# Swaps in a minibinder against a Phyllobacterium DUF2188 protein

The target was a DUF2188 domain-containing protein from Phyllobacterium.

Target sequence: MTDSTTMIAVVAFDKDDAGVLFPAGEPQRFESEDQAVDAAKELASKHDGVIAWSRQAGPDEKSPPTILYKAGEAIDME

Starting binder: HLSKKELKKIMKKAEKKARKILKKYGKVALKKPSDFRYKLYKLLEKYLRIVFGVSPEEAKKIIDKVIKKVLN

Co-folded model of the target and the binder:
Amino acid sequence: MTDSTTMIAVVAFDKDDAGVLFPAGEPQRFESEDQAVDAAKELASKHDGVIAWSRQAGPDEKSPPTILYKAGEAIDME
Amino acid sequence: HLSKKELKKIMKKAEKKARKILKKYGKVALKKPSDFRYKLYKLLEKYLRIVFGVSPEEAKKIIDKVIKKVLN
Repeated sequence: MTDSTTMIAVVAFDKDDAGVLFPAGEPQRFESEDQAVDAAKELASKHDGVIAWSRQAGPDEKSPPTILYKAGEAIDME
Repeated sequence: HLSKKELKKIMKKAEKKARKILKKYGKVALKKPSDFRYKLYKLLEKYLRIVFGVSPEEAKKIIDKVIKKVLN
């Protein structure tokens, strides 16, 4: 029985010495939006960019993400 | 599991994103093609997972097709 829960995650981005953007690692999951925003703000001081987002986990995952925090240079979501 | 129509839409968006990234970094892609291919893959993977909520496995399948089309 699948629990309908919010997925909350943060990923950081860096630029290499040629200026190419890349993710700094795998997204980290969090139990609350406040925890994710706090972590994203800390990561923003250590990396070139960061995105924190949430998505409603349900039987249909067609809902768009909610951007909780975004700073610096990160992948353009357009 | 993605429907055929959803997959087609996502594939078009992923290809457009890949071409924008390639246009932005084209000279680096020529100098270090393997390194660029790896980074393009990772960027597209995060794009697809954030924007469309696809699984890592679904993202990999989409990206393999897109990179082959865009870089060859």

All structures and binding effects here were computed rather than measured, and they may be mistaken.

## K46L+Y47W+P56K

The first variant, K46L+Y47W+P56K, ranked better than the starting design. On the binder's second helix, Leu46 gave up lysine's salt bridge to target Glu26 and reached the nonpolar side chains of target Val11 and Phe13. Trp47 lay against target Ile75 and Met77, as tyrosine had, and added a hydrogen bond to the Met77 backbone. From the third helix, Lys56 paired with Glu26, where proline had made no lasting contact.

Covering hydrophobic surface while replacing the lost charge pair plausibly helped, although no single swap could be credited. This variant became the template, the design on which further swaps were made.

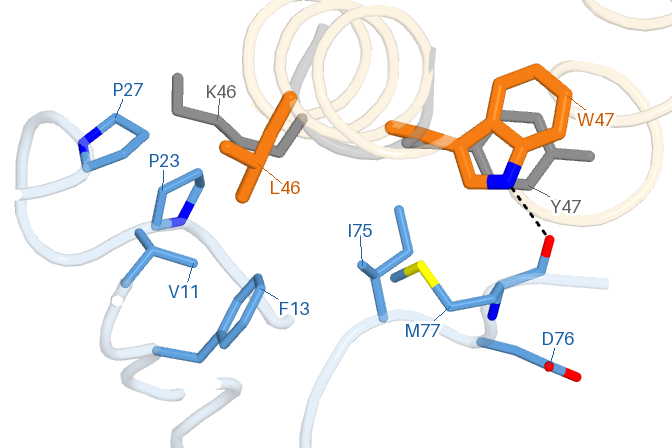
K46L+Y47W beside target Val11, Phe13, Ile75 and Met77, with old side chains gray, new ones orange and target residues blue. Only one of the repeated predictions is pictured each time, with dashes for its possible hydrogen bonds; the description keeps to bonds found in a majority of the models.

## Y25E

On its own, Y25E was predicted to be deleterious. Tyr25, on the binder's first helix, had rested on target Val20 and hydrogen-bonded to the backbone of Leu21. Glutamate still touched Val20 but lost the bond. That loss, or a charge placed against a nonpolar side chain, probably accounted for the cost, and the template kept its tyrosine.

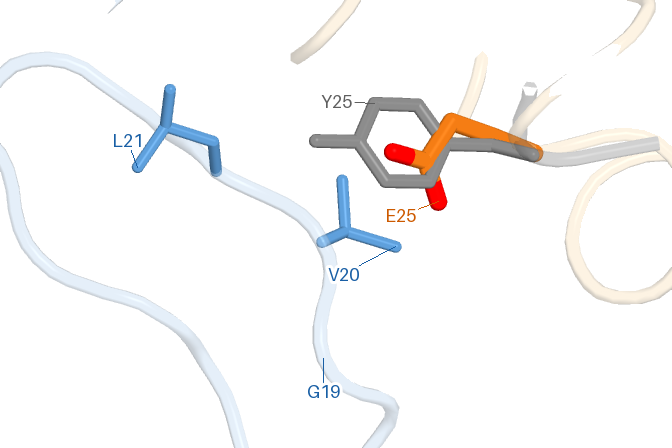
Y25E beside target Gly19, Val20 and Leu21.

## F36L+W47Y+K56P

F36L+W47Y+K56P came out behind the template in the prediction. Binder Tyr47 still lay on target Met77, but without the backbone hydrogen bond or the contact with Ile75. Pro56 could not pair with target Glu26, and Leu36 lost phenylalanine's glancing touch on target Val20. Two swaps were reversions, which suggested that Trp47, Lys56 or both had been contributing.

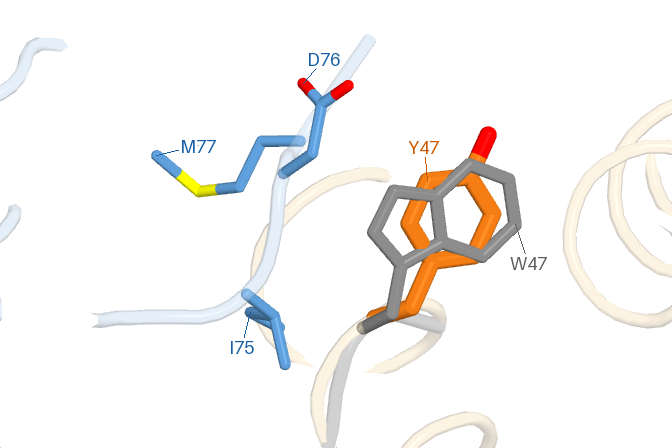
W47Y with target Ile75, Asp76 and Met77.

## K17R+Y25I+L43K

The next variant, K17R+Y25I+L43K, ranked far worse. Binder Leu43 had sat among target Leu21, Phe22 and Ile75, and lysine traded all that packing for a hydrogen bond to the Leu21 backbone. Ile25 fell out of steady contact, while Arg17 formed a salt bridge with target Asp76 but let go of Ile75 and Glu78. A charge in a hydrophobic patch was a likely cost, though inseparable from the other losses.

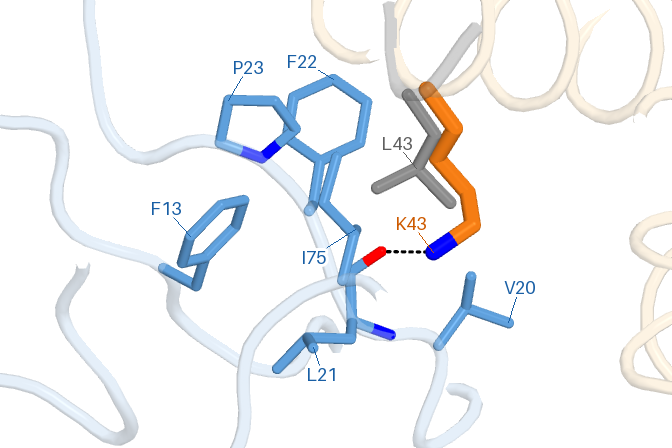
L43K among target Phe13, Leu21, Phe22 and Ile75.

## Y25E+L46F+W47Y

Together, Y25E+L46F+W47Y were expected to reduce affinity sharply. The binder could not be placed reliably on the target, so there were no new contacts to interpret. Y25E had already been unfavorable alone. Phenylalanine might also have crowded the space that binder Leu46 filled beside target Val11 and Phe13, but that remained a guess.

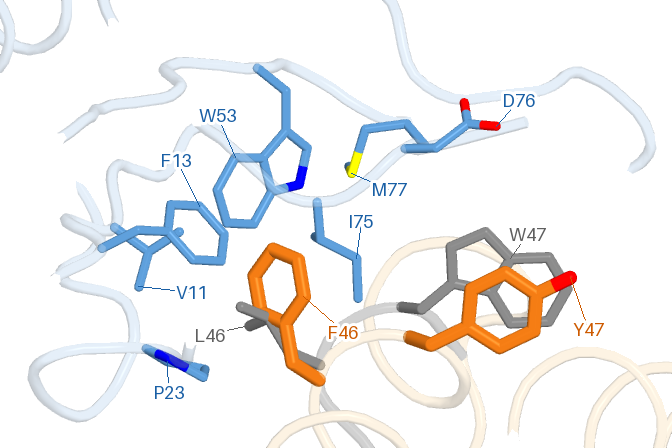
L46F+W47Y with target Val11, Phe13, Trp53, Ile75 and Met77.

## L46Q+W47Y+G53D

L46Q+W47Y+G53D ranked worse than the template. Binder Gln46 stayed against target Phe13, Pro23 and Pro27 but no longer reached Val11, and Tyr47 lacked the hydrogen bond to target Met77. In the loop after the second helix, Asp53 leaned on target Arg55, while binder Leu2 and Ile10 parted from target Pro59 and Glu61. A polar amide may have suited the Val11 patch less than leucine did, though any of these swaps could have mattered.

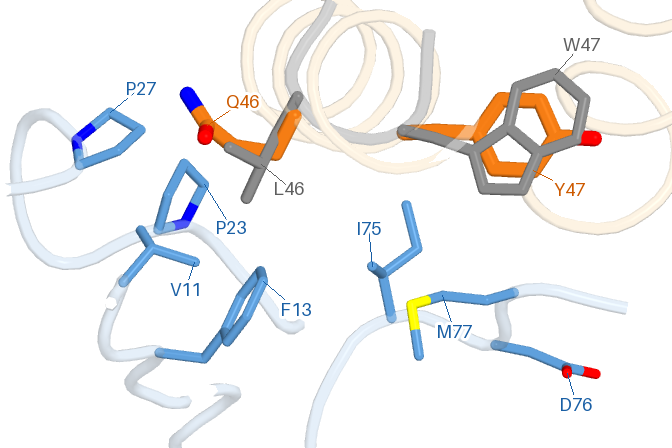
L46Q+W47Y near target Val11, Phe13, Pro23, Pro27 and Met77.

## I10R+K42M+W47Y

The prediction put I10R+K42M+W47Y far behind. On the first helix, Ile10 had touched target Glu61, whereas arginine ended up near target Arg55, setting two positive charges together. Binder Met42 kept lysine's contact with target Pro23, and Tyr47 held target Ile75 but lost Met77. Repulsion and poorer packing may have added up, and the template stayed unchanged.

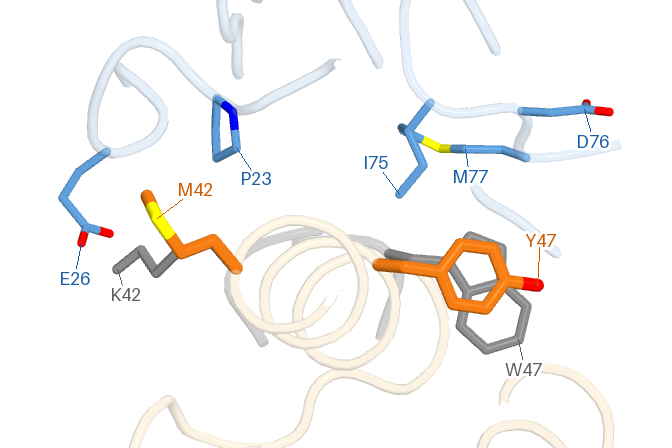
K42M+W47Y with target Pro23, Glu26, Ile75 and Met77.

## K32R+S34R+K42M

K32R+S34R+K42M was predicted to be beneficial. In the loop before the second helix, Arg32 made a salt bridge with target Asp17, where lysine had found no steady partner. Met42 extended its position's packing from target Pro23 to Phe22, which binder Leu43 relinquished, and Arg34 stayed out of contact. The charge pair and the nonpolar methionine were both possible sources of the gain. All three swaps entered the template.

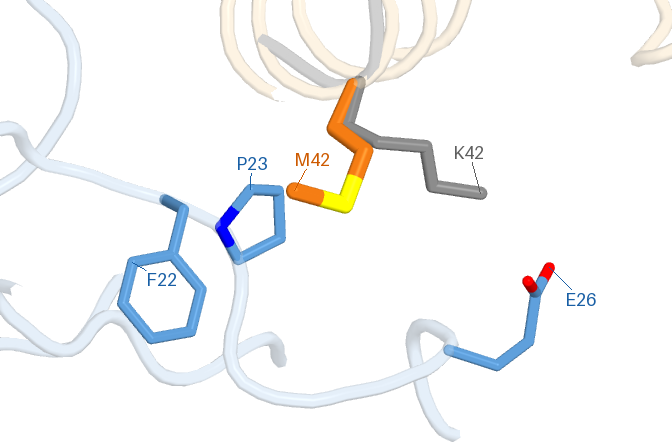
K42M beside target Phe22, Pro23 and Glu26.

## L30K+M42K+V54I

Against the new template, L30K+M42K+V54I was predicted to be neutral. Binder position 30 made no lasting contact with either side chain, and Ile54, like valine, only grazed target Pro59. Lys42 kept target Pro23 and lost Phe22. This tolerance hinted that methionine had not been the main source of the preceding gain. None of these swaps was kept.

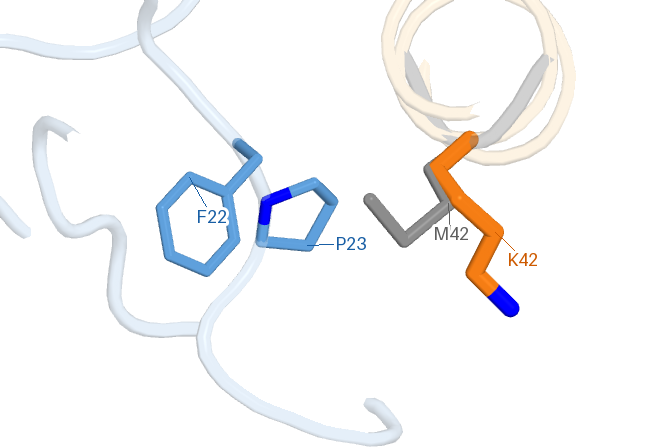
M42K beside target Phe22 and Pro23.

## Y25F+F52M+K56Y

With Y25F+F52M+K56Y, the design ranked much worse. Binder Phe25 covered target Gly19, Val20 and Leu21 but, lacking a hydroxyl, lost the hydrogen bond. Tyr56 gave up the salt bridge to target Glu26. Met52 preserved phenylalanine's backbone bond to target Asp60 and its contact with Glu61. The lost polar links at 25 and 56 were thus the more obvious suspects.

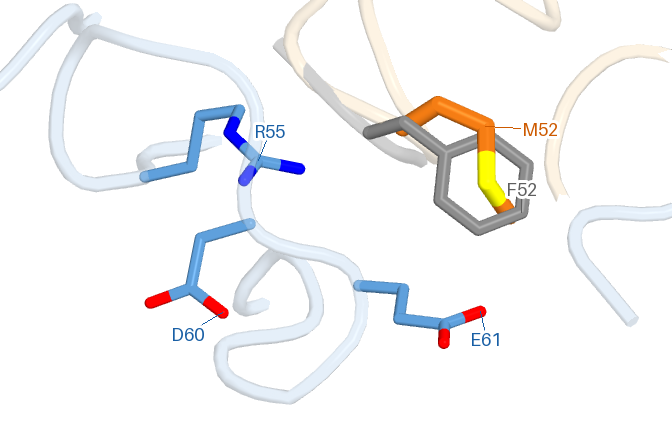
F52M with target Arg55, Asp60 and Glu61.

## V51K

The single swap V51K came out level in the prediction. Near the end of the second helix, position 51 bonded to target Arg55 through its backbone, which lysine could do as well as valine. Lysine also touched target Met77 and hydrogen-bonded to its backbone, while binder Trp47 lost its own bond there. The changes may have cancelled, and Val51 stayed.

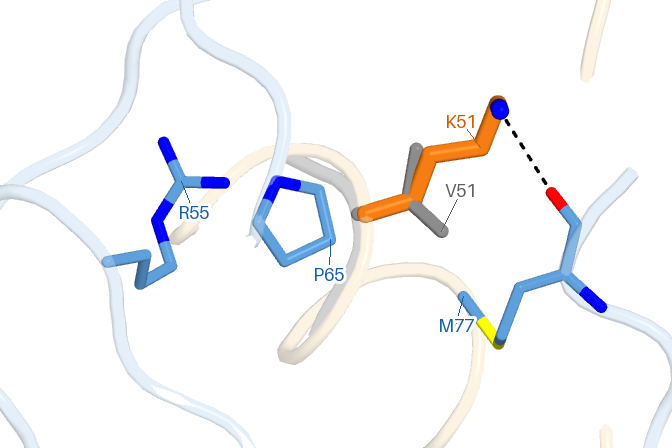
V51K with target Arg55, Pro65 and Met77.

## I63A

I63A came out ahead in the prediction. Neither isoleucine nor alanine at this third-helix position made steady contact with the target, and the only new contact lay elsewhere, between binder Leu43 and target Phe13. A smaller side chain might have let the helices settle differently, but the contacts did not establish a cause. Ala63 joined the template.

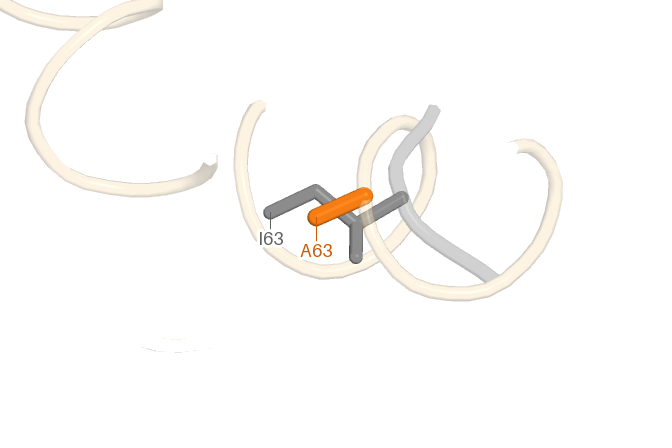
I63A, with no target residue near enough to be drawn.

## K9R+K31E+V51K

K9R+K31E+V51K ranked about the same as the updated template and was not kept. On the first helix, Arg9 added a salt bridge to target Glu61, which lysine had merely touched, and Glu31 remained out of contact. Lys51 preserved valine's contacts, but binder Lys17 and Trp47 lost their hydrogen bonds to target Glu78 and Met77. An exposed salt bridge competes with water, so the new one may have been worth little.

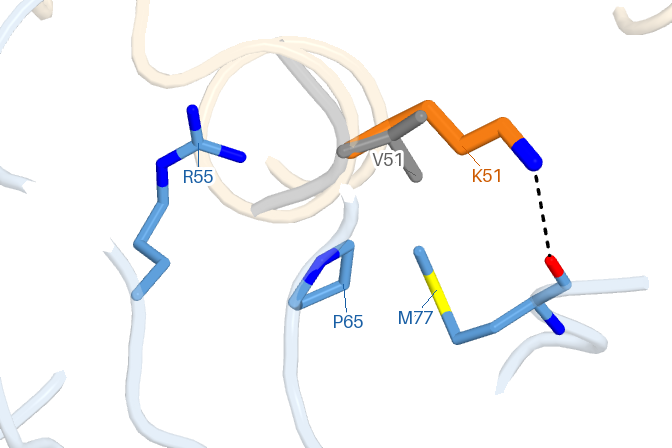
V51K near target Arg55, Pro65 and Met77.

## Y25E+R32K+G53D

Y25E+R32K+G53D was predicted to be strongly deleterious. Binder Glu25 only brushed target Gly19 and Val20 and made no bond to Leu21, whereas Lys32 kept the salt bridge to target Asp17. Asp53 again met target Arg55, and binder Leu2, Ile10 and Lys13 lost their hold on the target loop carrying Pro59 and Glu61. Replacing the small, flexible glycine may have compounded the cost already seen for Y25E.

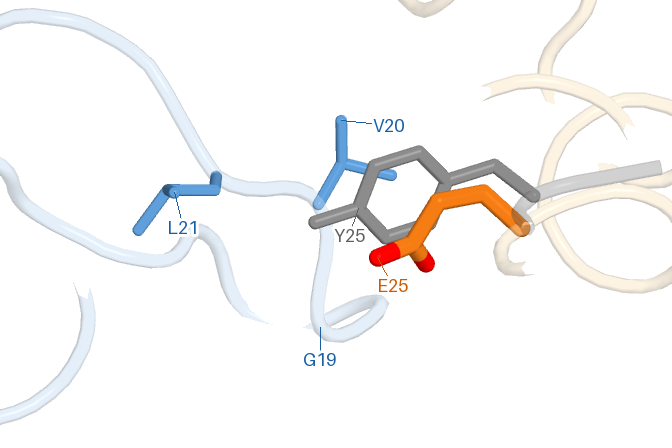
Y25E near target Gly19, Val20 and Leu21.

## L7V+K9R+Y38N

Affinity was expected to change little with L7V+K9R+Y38N. Binder positions 7 and 38 had no steady partner on the target before or after, and Arg9 again formed its salt bridge with target Glu61. Once more the extra charge pair brought no evident advantage, so the template stood.

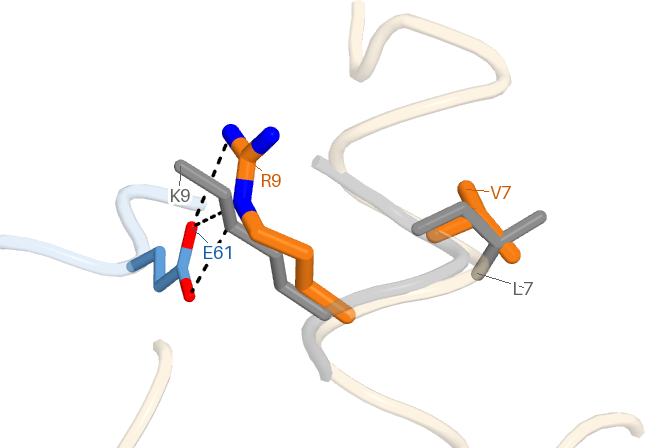
L7V+K9R with target Glu61.

## K9R+L30K+V51K

The prediction for K9R+L30K+V51K was neutral. Binder Arg9 paired with target Glu61, Lys30 stayed clear of the interface, and Lys51 held target Arg55 and Met77. The bonds from binder Lys17 to target Glu78 and from Trp47 to target Met77 disappeared again, so gains and losses were presumably small or balanced. The swaps were left behind.

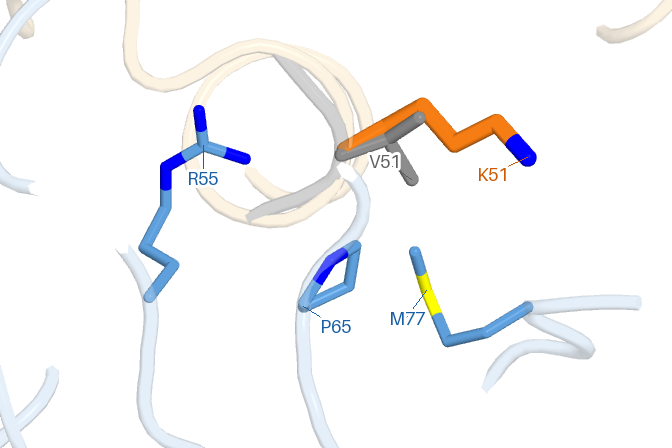
V51K alongside target Arg55, Pro65 and Met77.

## Y25V+F52W+G53Y

Y25V+F52W+G53Y fell far behind in the prediction. Binder Val25 touched target Val20 but could not supply the hydrogen bond to Leu21. Trp52 lost the backbone bond to target Asp60 and the packing on Glu61, while Tyr53 lay against target Arg55 and Glu61. Binder Leu2, Ile10 and Lys13 also lost their contacts. Added bulk probably disturbed the fit against this target loop, though its share of the cost was not isolated.

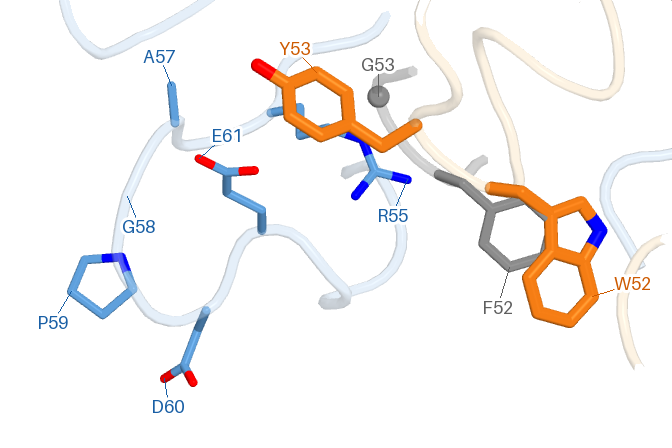
F52W+G53Y with target Arg55, Pro59, Asp60 and Glu61.

## V51K with Ala63 in place

Made alone on the template carrying Ala63, V51K ranked about level. Lysine matched valine's contacts with target Arg55 and Met77, while binder Lys17 and Trp47 lost their bonds to the backbones of target Glu78 and Met77. Those hydrogen bonds therefore seemed dispensable here, and any advantage of Trp47 may have come more from its broad ring. Valine was retained.

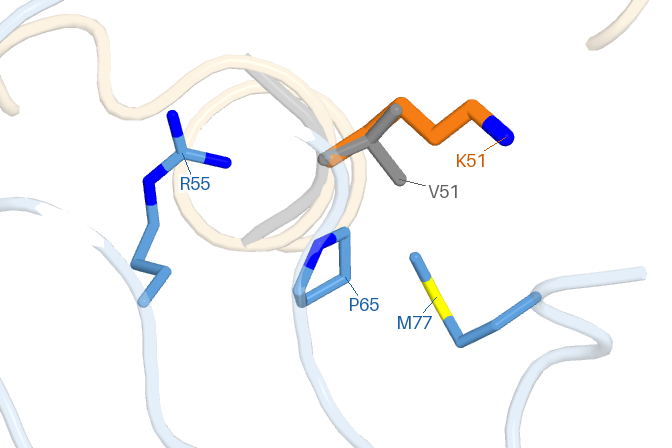
V51K beside target Arg55, Pro65 and Met77.

## The final design and what the target favored

The best design carried K32R+S34R+K42M+K46L+Y47W+P56K+I63A. It ranked far better than the start, with a confidently predicted interface.

Final binder: HLSKKELKKIMKKAEKKARKILKKYGKVALKRPRDFRYKLYMLLELWLRIVFGVSKEEAKKIADKVIKKVLN

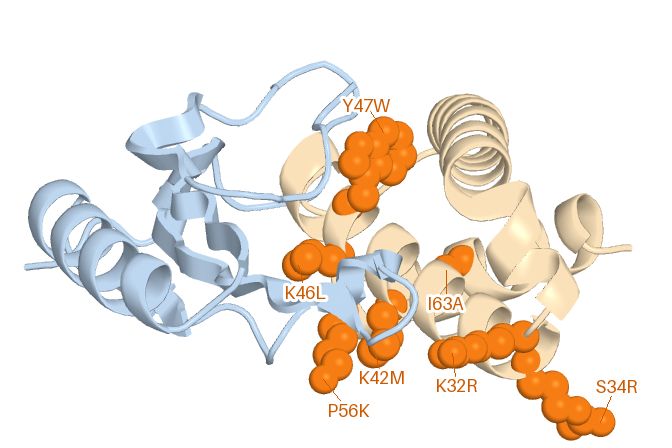
The final complex, with the target pale blue, the binder pale orange and side chains that differ from the start as orange spheres.

The predictions favored a hydrophobic face on the binder's second helix: leucines at 43 and 46 over target Val11, Phe13, Leu21 and Pro23, and tryptophan at 47 over target Ile75 and Met77. They also favored tyrosine at 25, which could both cover target Val20 and bond to the Leu21 backbone. Around that center, the preferred design set positive side chains at 32 and 56 opposite target Asp17 and Glu26, with Phe52 and Gly53 beside the target's Pro59 to Glu61 loop. Away from the interface, alanine was preferred to isoleucine at 63, while at the interface, positions 9, 42 and 51 tolerated the alternatives tried.

The changes to avoid were loss of the binder's Tyr25, charged or polar side chains at 43 and 46, arginine at 10 near target Arg55, and added bulk at 52 and 53. Apart from Y25E, V51K and I63A, every swap came in a combination, so most of these predicted preferences remained inferences from patterns across variants.